Engineer: The target is a SnoaL-like domain-containing protein from Actinomycetes: MSQQNIELVRGGYQSFANGDTESLMALFDEDIEWVQPGESAVSGTYRGKAELGEFLVALAAKEPTISPRRFLADGETVIVLSEATIGGETGHSAEVYTIRNGKTMRVQVYGDTAMMERQYGRKPVAATG

The starting minibinder is: MSESDKRAVELLEKFFKIRKAAKEKGLGKEERIKALENFRKSPAFKRLVKIAREWAEETRKKR

Predicted starting complex, target first:
């Protein structure tokens, strides 16, 4: 189970790098929740494959090199320790995957939010409530 | 595969096809990034996003 989940997650990084969109999107549940932290233009909570696709396009627009370095698994959880290079700047992140029935249900990113703001810009300030 | 899933895949496929074509034409990275950002802001891409979101909303309303 844990090794199968690691290989499923590893395949997602390969599919993203290769632009294999059908294989990439097949890894996610229809109710996927992707949480990208921070205040960058790509930060937010993306629910469902339509919003995930939007996020992935926005992320890919800067042609990042995302290198998973270490995979750790416990039960339904896979943690990937990654290095990302964007615009010649390198940052580090952890992507925490929750996997059920061979599908990714949730991804919570813990990453270099300052780098993401520098590279993708800050998201527009919303009216404060 | 739901219609919402097909539209999400279509978004990504069109984006990556543009990137592939730019690389084959020999565009440098800076030029490719500019072309991709222009496409993402285009009326065509915005229409694809709108359609994908509408299908996702339609699916939720049927539950």
């Amino acid at each position: 189970m844990s090794q199968q989940n690691i290989e499923l997650v590893r395949g997602g990084y390969q599919s993203f790098a290769n632009g294999d969109t059908e294989s990439l999107m097949a890894l996610f549940d229809e109710d996927i929740e992707w949480v990208q932290p921070g205040e960058s233009a790509v930060s937010g909570t993306y629910r469902g494959k339509a919003e995930l696709g939007e996020f992935l396009v926005a992320l890919a627009a800067k042609e990042p090199t995302i290198s998973p370095r270490r995979f750790l698994a416990d039960g339904e959880t896979v943690i990937v320790l990654s290095e990302a290079t964007i615009g010649g700047e390198t940052g580090h992140s952890a992507e925490v995957y929750t996997i059920r029935n061979g599908k990714t249900m949730r991804v919570q990113v813990y990453g270099d939010t300052a780098m993401m703001e520098r590279q993708y810009g800050r998201k527009p300030v919303a009216a404060t409530g | 595969m739901s219609e919402s899933d097909k539209r999400a895949v279509e978004l990504l496929e069109k984006f990556f096809k543009i990137r592939k074509a730019a690389k084959e034409k020999g565009l440098g990275k800076e030029e490719r990034i500019k072309a991709l950002e222009n496409f993402r802001k285009s009326p065509a891409f915005k229409r694809l996003v709108k359609i994908a979101r509408e299908w996702a909303e339609e699916t939720r309303k049927k539950r």

How does it sit?

Analyst: The structures and binding effects here, however believable, are computed rather than measured. The binder has three helices. Leu12, Phe15 and Phe16 on the first cover a largely nonpolar target patch including Thr21, Met25, Val57 and Ala60. The second reaches target Lys62 and Glu63, and the third meets target Glu54 and Val57.

Engineer: What does Asp5Gly/Val9Gln/Arg40Met do?

Analyst: It ranks far better and becomes the template. Gly5 gives up a salt bridge with target Lys49 but removes a negative charge near target Glu30, which now hydrogen-bonds to binder Ser2's backbone. Gln9 adds target Thr21 to valine's contacts with Glu22 and Met25. Met40 covers target Val57 and Ala58 without arginine's charge. Binder Arg53 loses its bridge to target Glu51. Any of the edits could drive the gain.

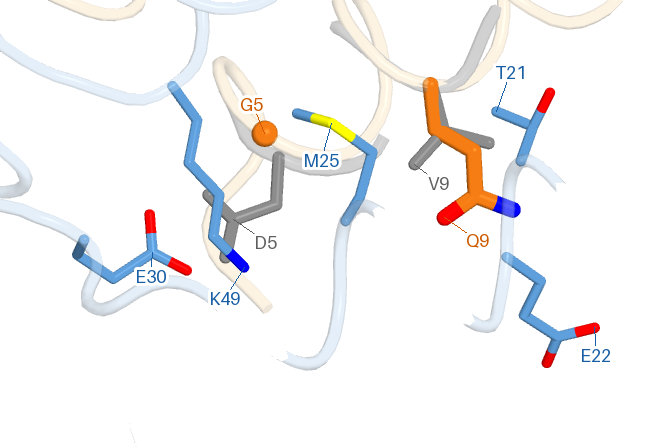
Val9Gln and Asp5Gly, old side chains gray and new ones orange, with target Thr21, Glu22, Met25, Glu30 and Lys49 in blue. Here and below, any dashes link polar atoms that lie close in one sampled model; the text follows the consensus of the predictions, so the two can differ.

Engineer: And Phe15Lys/Arg32Phe/Glu37Tyr?

Analyst: It ranks far worse, with no dependable placement. Lys15 would bring charge to target Val57, Ala60 and Ala61, while the other edits remove salt bridges to target Glu63 and Lys62.

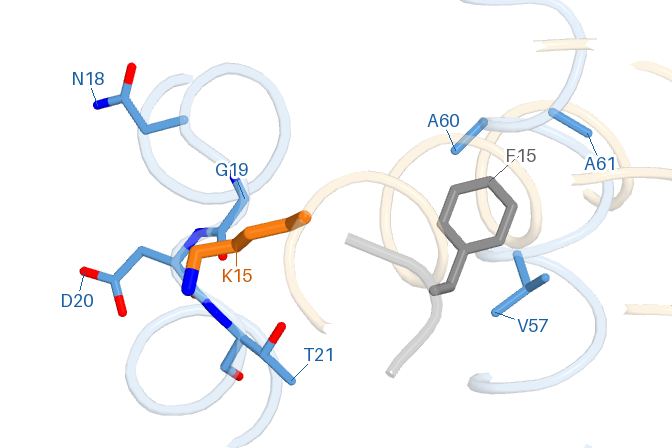
Phe15Lys, overlaid on the template's pose, near target Val57, Ala60 and Ala61.

Engineer: How about Ala8Ser/Ile33Thr/Phe45Asn?

Analyst: This underperforms heavily in silico, and its position is uncertain. The original residues rest against target Lys49, Lys62 and Val57, respectively. Making them all polar probably weakens that packing.

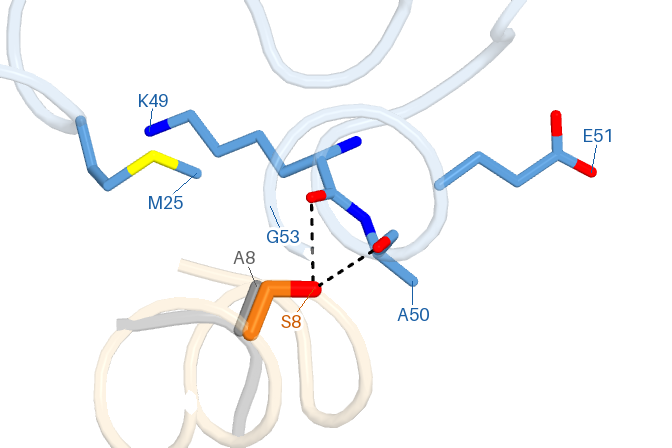
Ala8Ser near target Met25, Lys49 and Ala50.

Engineer: What about Ser4Ala/Glu37Leu/Arg63Phe?

Analyst: It ranks worse. Position 4 grazes target Ala50 either way. Leu37 only brushes target Ala61 and Lys62, and Phe63 finds no lasting partner. Losing the salt bridges to target Lys62 and Asp31 is the likely cost.

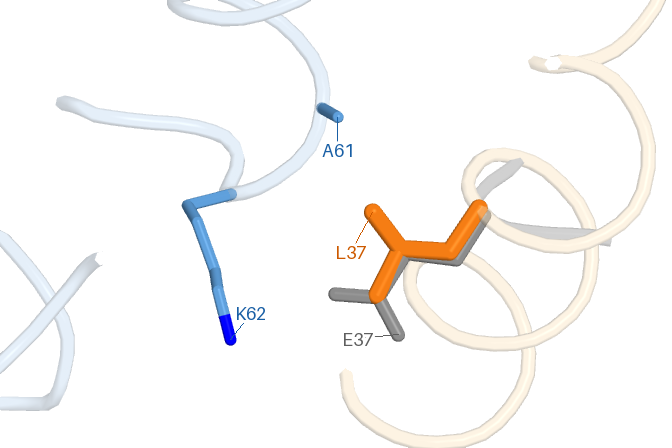
Glu37Leu beside target Ala61 and Lys62.

Engineer: How does Lys29Pro/Lys34Gly/Met40Arg fare?

Analyst: It ranks far below the template. Pro29 cannot make lysine's hydrogen bond to target Glu63's backbone, and Arg40 returns charge to target Val57 and Ala58. Position 34 stays off the target, but glycine, like proline, may destabilize the helix.

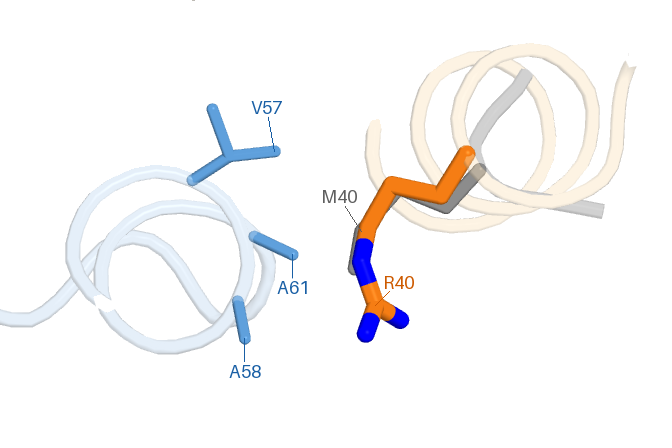
Met40Arg beside target Val57, Ala58 and Ala61.

Engineer: And Ser2Thr/Gln9Ile/Ile33Glu?

Analyst: It ranks far worse, without a settled pose. The edits may disturb Ser2's hydrogen bonds to target Glu30 and Gln9's fit against target Thr21, Glu22 and Met25. Glu33 would also put an acid near target Glu63.

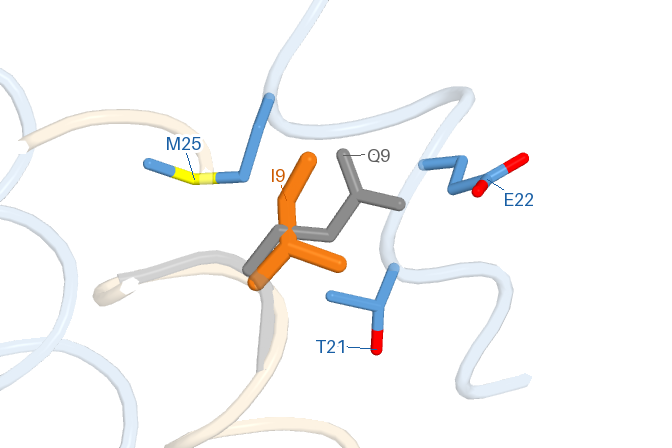
Gln9Ile near target Thr21, Glu22 and Met25.

Engineer: What happens with Ser4Gly/Gln9Val/Ile51Val?

Analyst: The variant underperforms badly in silico. Val9 keeps target Thr21 and Met25 but loses Glu22, while binder Ala8 gains Met25. Gly4 only skims the target, and position 51 stays clear. These small shifts hardly explain the drop; glycine and valine may also weaken the helices.

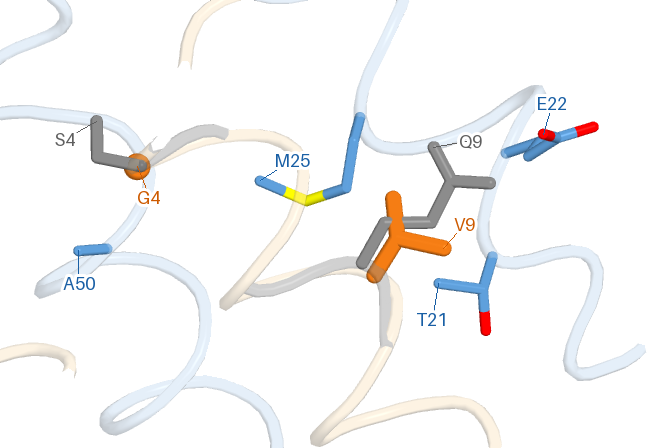
Gln9Val and Ser4Gly with target Thr21, Glu22, Met25 and Ala50.

Engineer: How about Ile33Val/Ala52Tyr/Arg60Ala?

Analyst: It ranks far worse. Position 33 still meets target Lys62, position 52 still meets target Ala50, and Ala60 loses only a faint touch on target Arg47. Binder Glu13 even gains a hydrogen bond to target Thr21, so the contacts leave this unexplained.

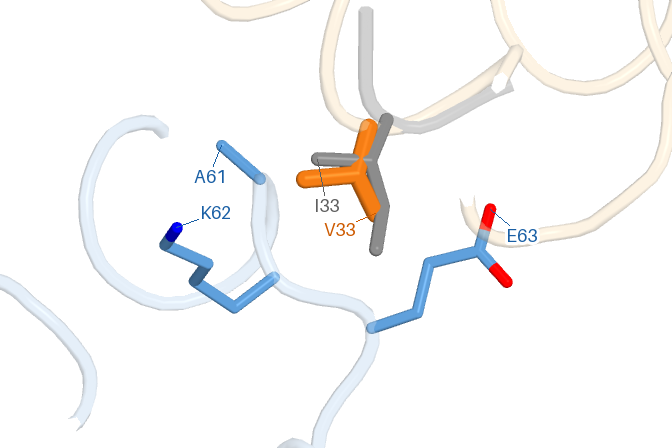
Ile33Val beside target Ala61, Lys62 and Glu63.

Engineer: And Leu11Met/Glu13Lys/Phe16Leu?

Analyst: This too ranks far worse, and its docking is unreliable. In the template, Leu11 lies against target Glu54 and Val57, Glu13 against target Thr21, and Phe16 over target Gly19 and Ala60. Leucine may cover that last surface less well than a flat ring.

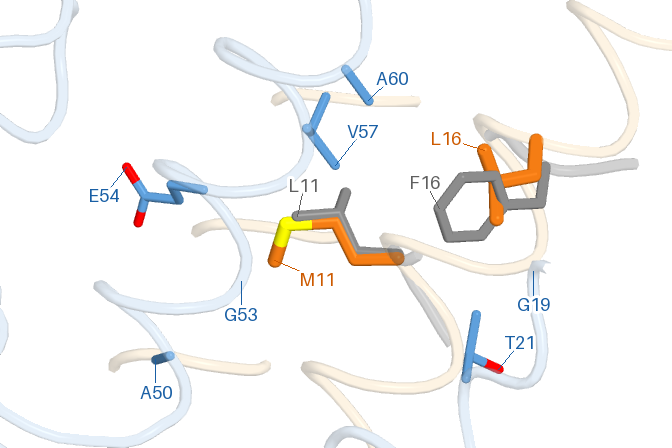
Leu11Met and Phe16Leu with target Gly19, Thr21, Glu54, Val57 and Ala60.

Engineer: What does Ala8Pro/Glu13Arg/Lys29Arg do?

Analyst: It underperforms in silico. Pro8 adds contact with target Ala50, Arg13 gains a salt bridge with target Glu22, and the backbone hydrogen bond from position 29 moves from target Glu63 to Lys62. However, binder Ser2 loses target Glu30, and binder Gln9 loses Glu22. Proline may distort the start of the helix.

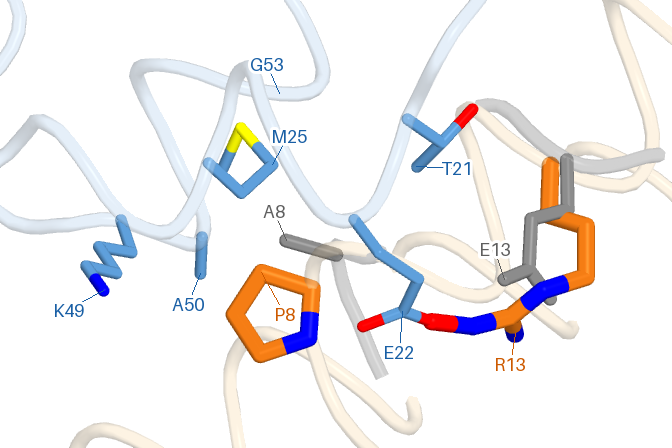
Ala8Pro and Glu13Arg with target Thr21, Glu22, Lys49 and Ala50.

Engineer: How does Glu13Pro/Phe16Leu/Met40Ile fare?

Analyst: It ranks far worse, with no trustworthy arrangement. Proline probably kinks the first helix beside target Thr21, the ring over target Gly19 and Ala60 is gone again, and branched Ile40 may fit target Val57 and Ala58 poorly.

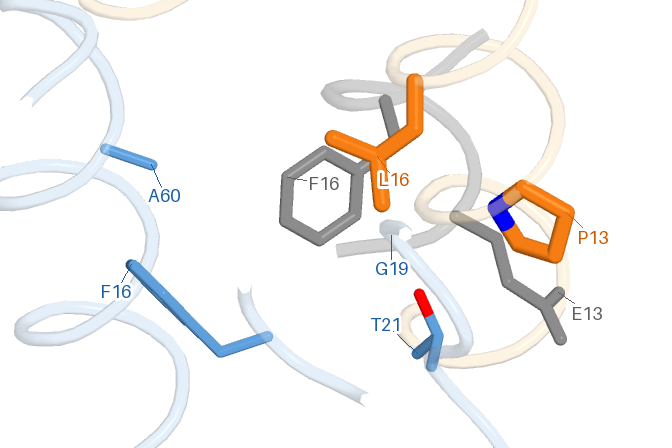
Phe16Leu and Glu13Pro, overlaid on the template's pose, near target Gly19, Thr21 and Ala60.

Engineer: What about Ser2Asn/Ala8Gln/Ile33Tyr?

Analyst: It underperforms sharply in silico, leaving the pose in doubt. Asn2 may miss serine's bonds to target Glu30, while the larger Gln8 and Tyr33 could crowd target Lys49 and Lys62.

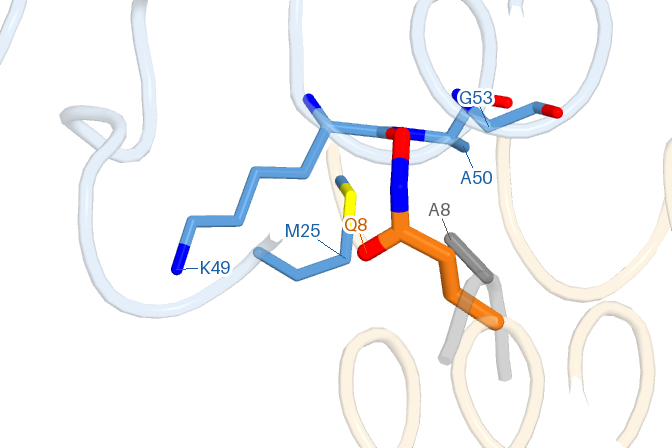
Ala8Gln near target Met25, Lys49, Ala50 and Gly53.

Engineer: And Leu11Glu/Phe15Tyr/Lys29Arg?

Analyst: It ranks far worse and cannot be placed reliably. Glu11 would face target Glu54, inviting repulsion, and Tyr15 adds a hydroxyl by nonpolar target Val57, Ala60 and Ala61. Arg29 may again shift the bond to target Glu63.

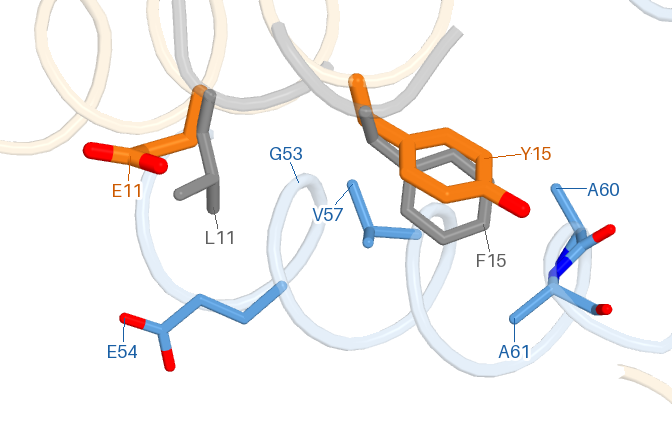
Phe15Tyr and Leu11Glu with target Glu54, Val57, Ala60 and Ala61.

Engineer: What happens with Lys29Arg/Arg32Glu/Glu37Asp?

Analyst: This ranks far below the template, with an unresolved pose. Glu32 replaces a salt-bridge partner of target Glu63 with a like charge, Arg29 alters another partner, and the shorter Asp37 may not reach target Lys62.

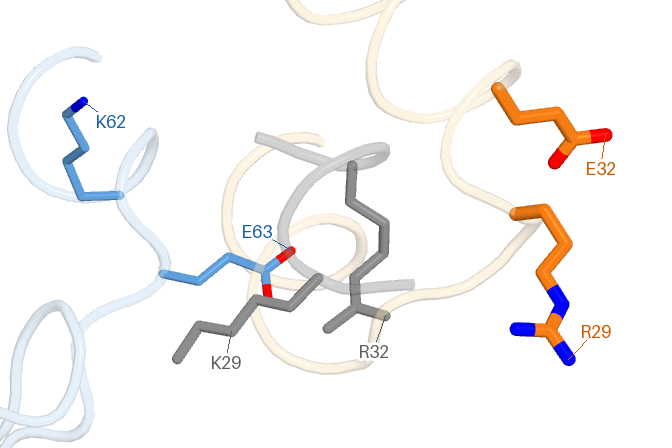
Arg32Glu and Lys29Arg, overlaid on the template's pose, near target Lys62 and Glu63.

Engineer: How about Leu12Tyr/Met40Leu/Arg63Ile?

Analyst: It ranks far worse, and no convincing complex emerges. Leu12 nestles among target Thr21, Met25, Leu56 and Val57, where tyrosine is probably too bulky. Leu40 changes the shape facing target Val57 and Ala58, and Ile63 cannot bridge to target Asp31.

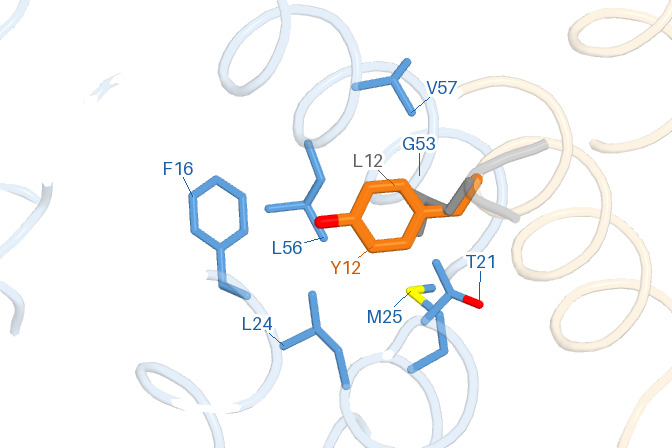
Leu12Tyr among target Thr21, Met25, Leu56 and Val57.

Engineer: And Phe15Leu/Arg19Gln/Lys20Arg?

Analyst: It outperforms the template in silico and replaces it. Leu15 keeps the contacts with target Val57, Ala60 and Ala61, so a ring seems unnecessary there. Gln19 adds a hydrogen bond to target Glu63, which arginine only leaned against. Position 20 stays off the target. Binder Met1, Glu13 and Leu36 gain interactions with target Met25, Thr21 and Ala61, respectively. The credit cannot be divided among the edits.

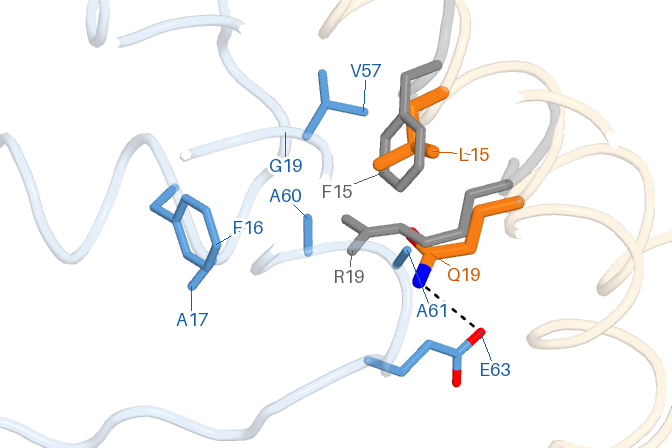
Phe15Leu and Arg19Gln with target Val57, Ala60, Ala61 and Glu63.

Engineer: Which design is best overall?

Analyst: The one carrying Asp5Gly/Val9Gln/Arg40Met and Phe15Leu/Arg19Gln/Lys20Arg. It ranks far better than the start, with a confidently predicted interface. Its sequence is: MSESGKRAQELLEKLFKIQRAAKEKGLGKEERIKALENFMKSPAFKRLVKIAREWAEETRKKR

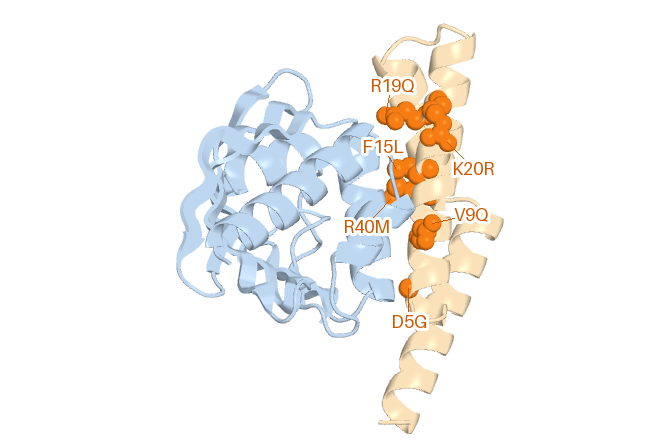
The final complex, target pale blue and binder pale orange, with side chains that differ from the start as orange spheres.

Engineer: What does this target want from a binder?

Analyst: The edits come in groups, so each preference is an inference. The predictions favor nonpolar side chains over the target patch around Val57 and Ala60: binder Leu12, Leu15, Phe16, Met40 and Phe45. They also favor keeping binder Ala8 small and Ile33 in place, since every variant changing either ranks worse.

Around that core, they favor matched polar partners: binder Ser2 for target Glu30, Gln9 by target Thr21 and Glu22, Gln19, Lys29 and Arg32 for target Glu63, Glu37 for target Lys62, Arg53 for target Glu54, and Arg63 for target Asp31. They argue against charge on the nonpolar patch, acids facing target Glu30, Glu54 or Glu63, extra bulk at binder position 12, and proline in the contacting helices.